Researcher: The target is the SUKH-4 family immunity protein from Streptomyces niveus: MRSRWDRDIESFVFCLAEFRKLRDAKTEDSDNETLIHSFRTAVSAFDPTPLADEDSDWNLMLDEIIDGLW

The starting nanobody, numbered sequentially: QVQLVESGGGLVQVGGSLRLSCVVSGSVSEIIFLGWYRQAPGKRREMVADIFYDGEPFYAGSVKGRFTISRDNAKKTSYLQMNNVKPEDTGVYYCRLFTYDSYWGQGTQVTVSS

In silico complex, binder last:
């Protein structure tokens, strides 16, 4: 049986892989809302925990992208 | 147990160059994803550049072509080379390490003078 620490690492690596996809797809013309929706959908299907807290680092970073700070 | 220390900030003339460093220490075996941010007084903190473990960089539009992010995995250090600096580059520069918990450095001041 995997420990909680093993699951936390697995979820973090998954989140990073999905974020890299988002970052690589981002252009001047990209639809940031669609890219963020795809990210949230994939991460939540794998493990909803990283995005459950609105103040998590992942959610704050996504808000920065929506606000154009990227 | 993780600490980030930025250095290399200071005064630089418009059009000049400055190199910032971010050293990561503590119980971190590998830096997977690291970013540089900046904040001017009265403004929101904004992303400047980020870099993945394999050296792939990403830049904000306002610095693309002028700044270069790099990393030295052996030293657990990231560098931000700032070239052709402009007055709008003035601010406090922070590095941010992405793990389960995000970690921020204390910041280093960059002031661009004419």
């Amino acid at each position: 049986m995997r420990s909680r620490w093993d699951r936390d690492i697995e979820s973090f690596v998954f989140c990073l892989a999905e974020f890299r996809k988002l970052r690589d797809a981002k252009t001047e013309d990209s639809d940031n809302e669609t890219l963020i929706h795809s990210f949230r959908t994939a991460v939540s299907a794998f493990d909803p925990t990283p995005l459950a807290d609105e103040d998590s680092d992942w959610n704050l970073m996504l808000d920065e992208i929506i606000d154009g700070l990227w | 147990q993780v600490q980030l220390v930025e250095s290399g900030g200071g005064l630089v003339q418009v059009g000049g160059s400055l190199r910032l460093s971010c050293v990561v220490s503590g119980s971190v075996s590998e830096i997977i994803f690291l970013g540089w941010y900046r904040q001017a007084p009265g403004k929101r903190r904004e992303m400047v550049a980020d870099i993945f473990y394999d050296g792939e960089p990403f830049y904000a539009g306002s610095v693309k072509g002028r700044f270069t992010i790099s990393r030295d995995n052996a030293k657990k250090t990231s560098y931000l080379q700032m070239n052709n600096v402009k007055p709008e580059d003035t601010g406090v520069y922070y590095c941010r390490l992405f793990t389960y918990d995000s970690y921020w450095g204390q910041g280093t001041q960059v002031t661009v003078s004419s």

Modeller: All structures and effects here are computed, not measured, and may not reflect real binding.

Researcher: Do the binder substitutions p.Tyr53Leu and p.Phe58Gln compromise predicted binding?

Modeller: Yes, they compromise it, so the starting design remains the incumbent. In CDR2, Tyr53 only grazes target Arg20, while Phe58 rests on target Arg23 and Trp70. The variant cannot be placed reliably, perhaps for want of that ring.

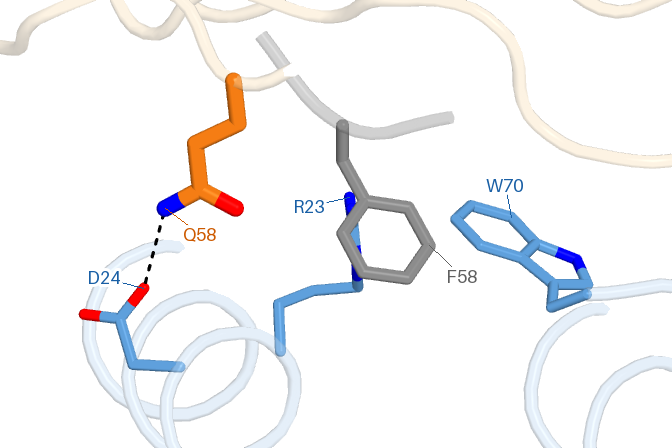
The p.Phe58Gln site with target Arg23, Asp24 and Trp70 (old side chain gray, new orange, target blue). The close-ups each come from a single predicted structure, whose polar contacts are dashed; the text counts only contacts that most of the models share.

Researcher: Do p.Ile32Ala and p.Tyr100Pro improve binding, or are they a liability?

Modeller: They greatly improve predicted binding, giving a new incumbent. Ala32 in CDR1 gives up isoleucine's contact with target Leu16. Pro100 in CDR3 keeps target Phe12 but leaves Asp8 and Ile9. Binder Phe33 and Arg96 now reach target Met61, so smaller side chains may let the loops settle better.

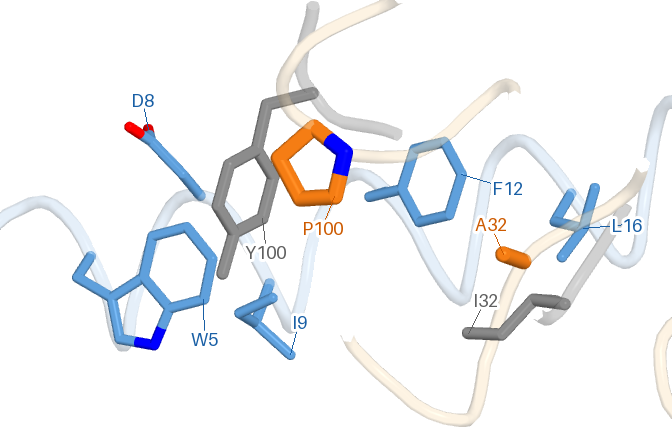
The p.Tyr100Pro and p.Ile32Ala sites with target Asp8, Ile9, Phe12 and Leu16.

Researcher: Should the variant with p.Phe52Gln and p.Tyr53Lys bind worse than the incumbent?

Modeller: No, it should bind about the same, and the incumbent stays. Gln52 trades packing on target Leu16, Arg20 and Arg23 for a hydrogen bond to Arg20, and Lys53 leaves Leu16. Binder Ala32 picks up target Phe12 and Leu16, possibly compensating.

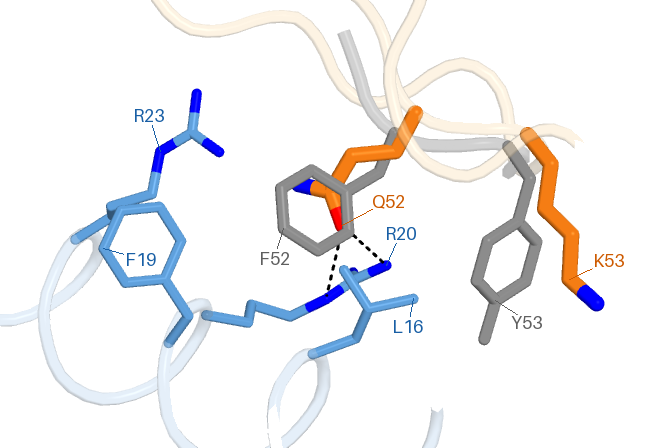
The p.Phe52Gln and p.Tyr53Lys sites with target Leu16, Arg20 and Arg23.

Researcher: Would p.Glu56Lys and p.Phe58Tyr leave it binding any differently?

Modeller: Yes, much more strongly in the prediction, so both carry forward. Position 56 lies against target Arg20 either way. Tyr58 leaves target Trp70, and its hydroxyl allows hydrogen bonds to Arg20 and Asp24 while the ring stays on Arg23. That plausibly helps, though neither substitution is tried alone.

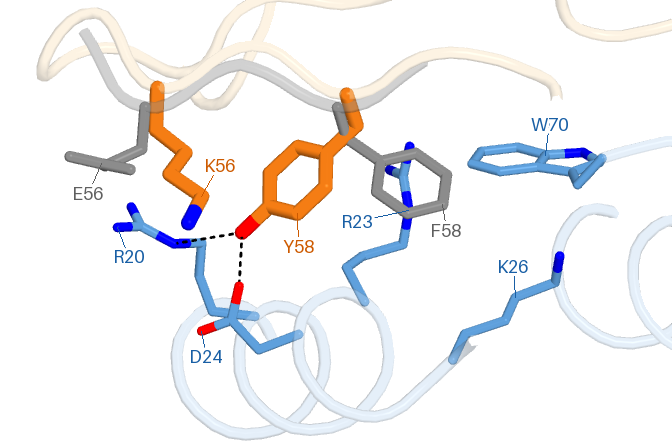
The p.Phe58Tyr and p.Glu56Lys sites with target Arg20, Arg23, Asp24 and Trp70.

Researcher: Evaluate the effect of p.Ser29Thr, p.Lys56Val, p.Pro57Leu and p.Asp101Gly on affinity.

Modeller: Predicted affinity falls sharply, and we keep the incumbent. Binder positions 29 and 57 make no lasting contact before or after, Val56 still meets target Arg20, and Gly101 gains a backbone hydrogen bond to target Asp57. Framework packing on target Asp67 and Leu69 thins, but the cause is unclear.

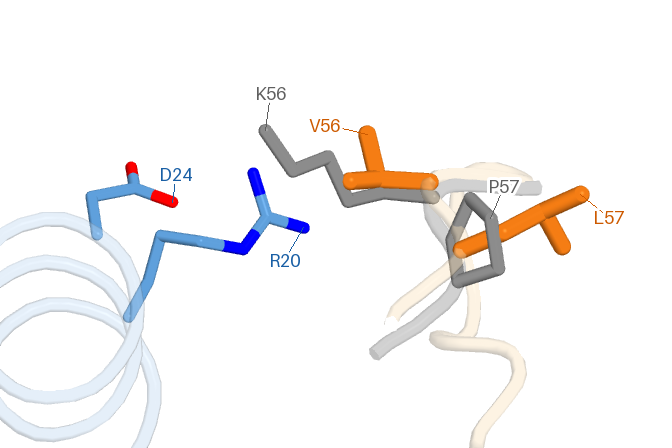
The p.Lys56Val and p.Pro57Leu sites with target Arg20 and Asp24.

Researcher: Do p.Asp54Val, p.Lys56Tyr, p.Pro100Arg and p.Asp101Glu compromise binding?

Modeller: Yes, severely in the model, so they are dropped. No dependable complex emerges. Valine cannot replace Asp54's salt bridge to target Arg20, and arginine puts a charge where Pro100 meets target Phe12. Either could contribute.

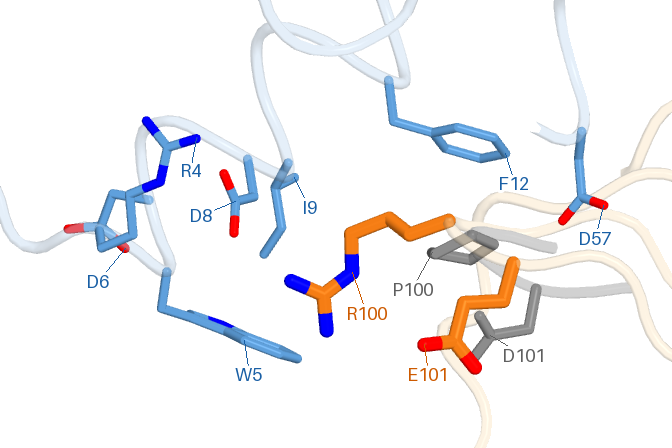
The p.Pro100Arg and p.Asp101Glu sites with target Asp8, Ile9, Phe12 and Asp57.

Researcher: Are p.Tyr53Ser, p.Lys56Gln, p.Thr99Leu and p.Ser102His an improvement or a liability?

Modeller: A large predicted liability, and the incumbent holds. Ser53 loses target Leu16, Gln56 stays on Arg20, and Leu99 still only brushes Phe12. His102 keeps the backbone hydrogen bond to target Asp57 but loses serine's side-chain one. Binder Tyr58 also loses its bond to target Arg20, so the harm may be spread out.

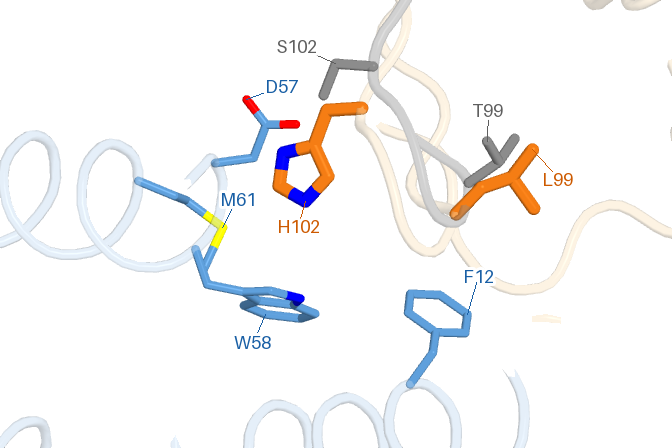
The p.Ser102His and p.Thr99Leu sites with target Phe12 and Asp57.

Researcher: Should a binder with p.Lys56Ser, p.Tyr58Phe, p.Thr99Ser and p.Asp101Arg bind worse?

Modeller: Yes, it is expected to bind far worse, and we set it aside. Ser56 gains hydrogen bonds to target Arg23, but Phe58, lacking the hydroxyl, loses those to Arg20 and Asp24 and returns to Trp70. That loss may matter most, since binder positions 99 and 101 remain peripheral.

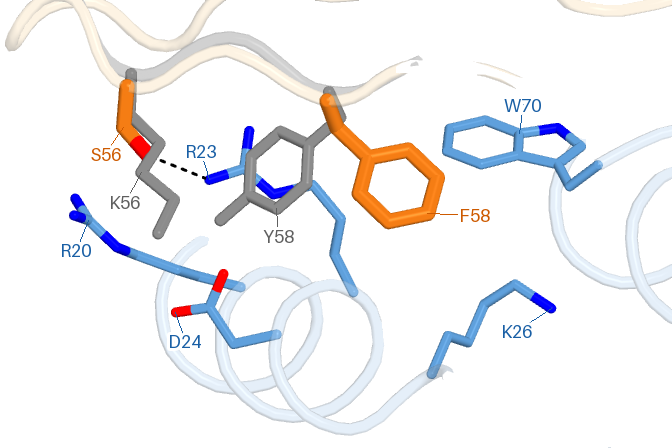
The p.Tyr58Phe and p.Lys56Ser sites with target Arg20, Arg23, Asp24 and Trp70.

Researcher: Would p.Glu30Ile, p.Leu34Ile, p.Phe52Trp and p.Lys56Val change binding?

Modeller: Yes, predicted binding is stronger, and this becomes the incumbent. Where Glu30 hardly reaches target Ile9, Ile30 nestles against Ile9 and Phe12. Trp52 covers target Leu16, Phe19 and Arg20, as phenylalanine does, with a larger ring. Ile34 makes no stable contact, and Val56 eases off target Arg20. Better hydrophobic coverage is the likely benefit.

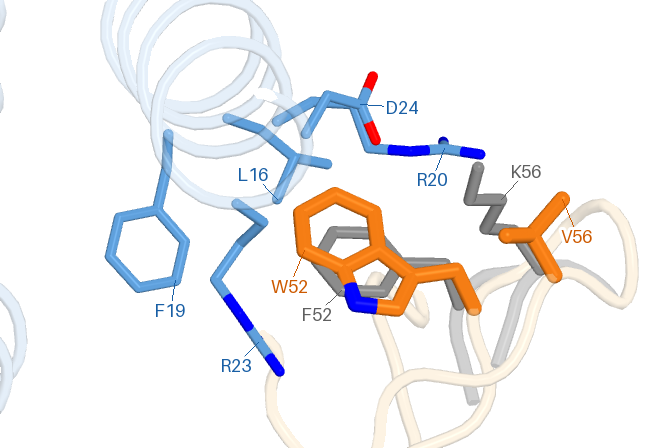
The p.Phe52Trp and p.Lys56Val sites with target Leu16, Phe19 and Arg20.

Researcher: How do p.Asp50Ser and p.Ser102Thr affect affinity?

Modeller: Computed affinity drops steeply, so neither is kept. The variant has no convincing placement. Ser102 only skims target Asp57 in the incumbent, making the loss of Asp50's salt bridge to target Arg23 the likelier cause.

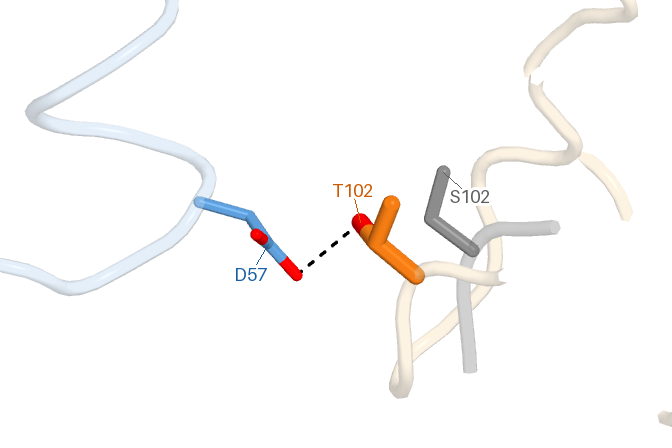
The p.Ser102Thr site with target Asp57.

Researcher: Do p.Asp54Gly and p.Phe98Ile compromise binding?

Modeller: Yes, heavily by prediction, leaving the incumbent in place. Glycine removes the charge paired with target Arg20, and isoleucine replaces a CDR3 ring lodged among target Phe12, Asp57, Trp58 and Met61. With the docking uncertain, the blame cannot be divided.

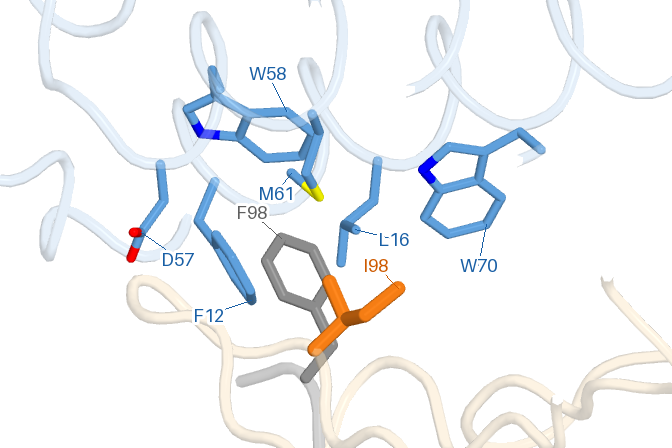
The p.Phe98Ile site with target Phe12, Asp57, Trp58 and Met61.

Researcher: Do p.Asp50Asn and p.Asp54Glu help, or are they a liability?

Modeller: They are a major predicted liability and are discarded. Neutral Asn50 loses the salt bridge to target Arg23, although the longer Glu54 pairs with both Arg20 and Arg23. Binder Met47 loses its backbone hydrogen bond to target Leu69, suggesting that the acids' placement helps seat the framework.

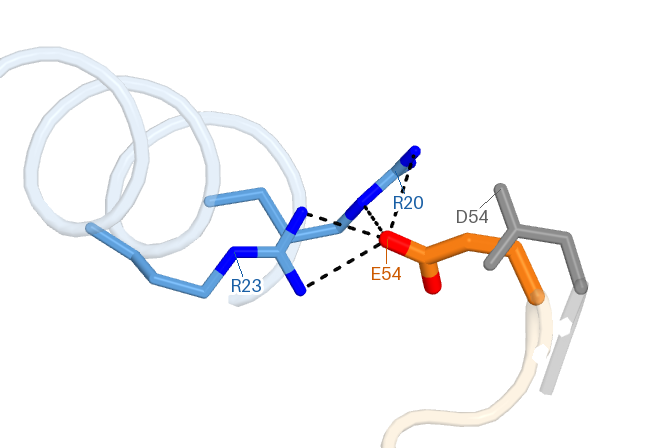
The p.Asp54Glu site with target Arg20 and Arg23.

Researcher: Should the variant with p.Trp52Phe and p.Tyr58Phe bind worse?

Modeller: Yes, it should bind much worse, so the incumbent stands. Phe52 exchanges target Phe19 for Arg23. Phe58 shifts toward target Lys26 and Trp70, forfeiting the hydrogen bonds to Arg20 and Asp24. This again points to the hydroxyl, without isolating it.

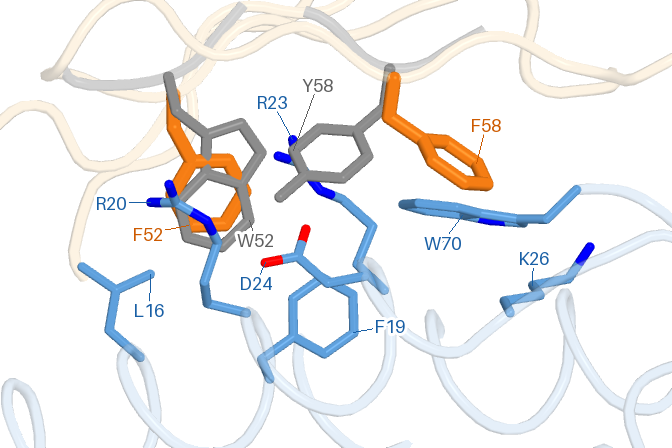
The p.Trp52Phe and p.Tyr58Phe sites with target Phe19, Arg20, Arg23, Asp24 and Trp70.

Researcher: Would p.Asp54Thr, p.Tyr58His, p.Arg96Lys and p.Phe98Leu alter binding?

Modeller: Yes, modelled binding is far weaker, and none is retained. They disturb the binder's links to target Arg20 and Asp24, its salt bridge to Asp57 and its packing around Met61 all at once. No trustworthy arrangement remains to show which matters most.

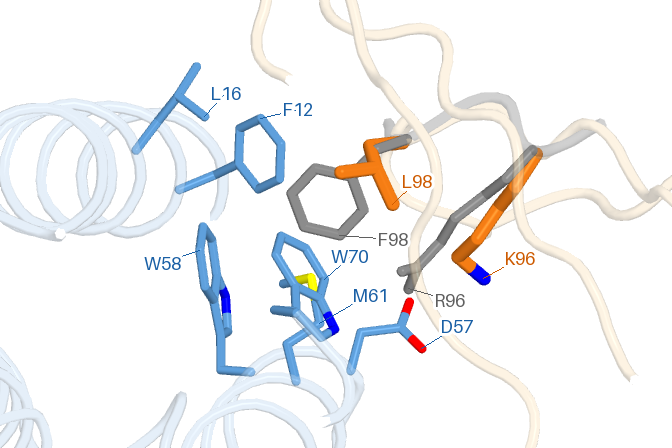
The p.Phe98Leu and p.Arg96Lys sites, overlaid on the incumbent's pose, with target Phe12, Asp57, Trp58 and Met61.

Researcher: Evaluate the effect of p.Arg96Lys and p.Phe98Tyr on affinity.

Modeller: Predicted affinity decreases, and the incumbent stays. Lys96 preserves the salt bridge to target Asp57 but leaves Met61. Tyr98 keeps Met61 while losing target Phe12, Asp57 and Trp58, so a hydroxyl may fit poorly in this largely hydrophobic spot.

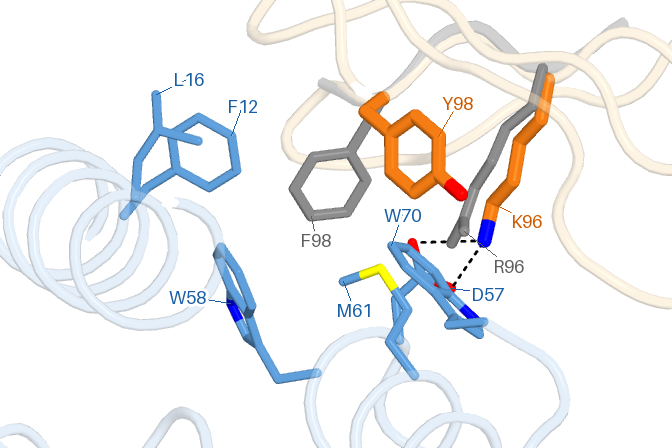
The p.Phe98Tyr and p.Arg96Lys sites with target Phe12, Asp57, Trp58 and Met61.

Researcher: Do p.Ser29Ala, p.Asp50Glu, p.Pro100Met and p.Ser102Asp compromise binding?

Modeller: Yes, considerably in the prediction, so they are dropped. Ala29 loses a faint contact with target Trp5, and Glu50 still pairs with target Arg23. Met100 extends beyond target Phe12 to Asp8 and Ile9, while binder Ile30 loses Ile9, possibly through crowding. Asp102 sits beside target Asp57, where like charges probably repel.

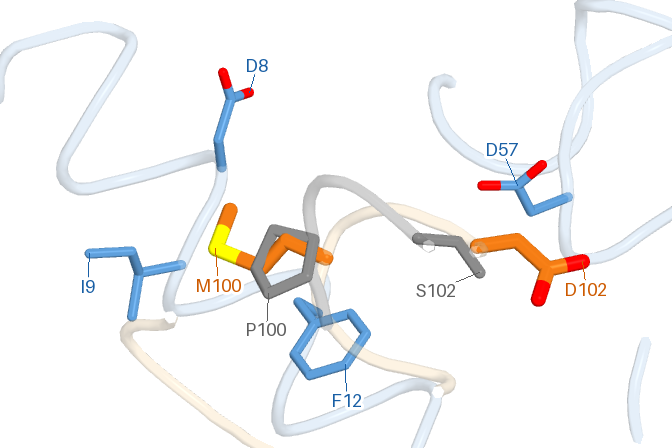
The p.Pro100Met and p.Ser102Asp sites with target Asp8, Ile9, Phe12 and Asp57.

Researcher: Which design is best overall?

Modeller: The round 9 design, predicted to bind far better than the start. It carries p.Glu30Ile, p.Ile32Ala, p.Leu34Ile, p.Phe52Trp, p.Glu56Val, p.Phe58Tyr and p.Tyr100Pro: QVQLVESGGGLVQVGGSLRLSCVVSGSVSIIAFIGWYRQAPGKRREMVADIWYDGVPYYAGSVKGRFTISRDNAKKTSYLQMNNVKPEDTGVYYCRLFTPDSYWGQGTQVTVSS

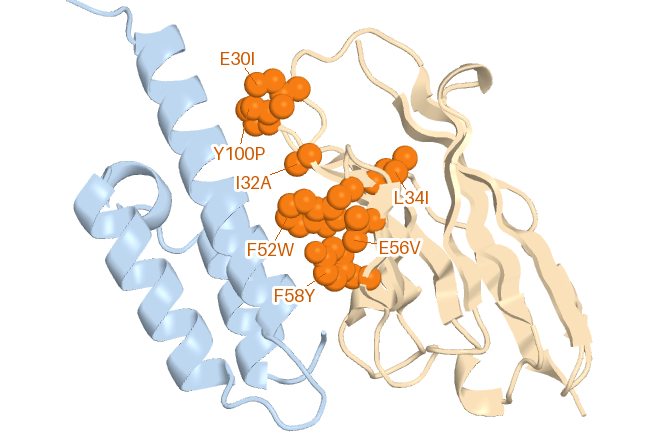
The final complex, with the target pale blue, the binder pale orange and the changed side chains as orange spheres.

Researcher: What does this target want from a binder?

Modeller: The predictions favor hydrophobic cover for the target's helical Ile9, Phe12, Leu16 and Phe19, supplied by binder Ile30, Trp52 and compact Ala32 and Pro100. They favor aspartates at binder 50 and 54, facing target Arg23 and Arg20, and tyrosine at 58, bonding to target Arg20 and Asp24. In CDR3, Arg96 pairs with target Asp57, and Phe98 fits among target Phe12, Trp58 and Met61. Framework Tyr37, Arg44, Glu46 and Met47 hold the target's tail at Asp67, Leu69 and Trp70.

Because substitutions come in groups, individual preferences are inferred. The predictions argue against neutralizing either aspartate, removing Tyr58's hydroxyl, replacing Phe98, restoring bulk at binder 100 or placing an acid beside target Asp57.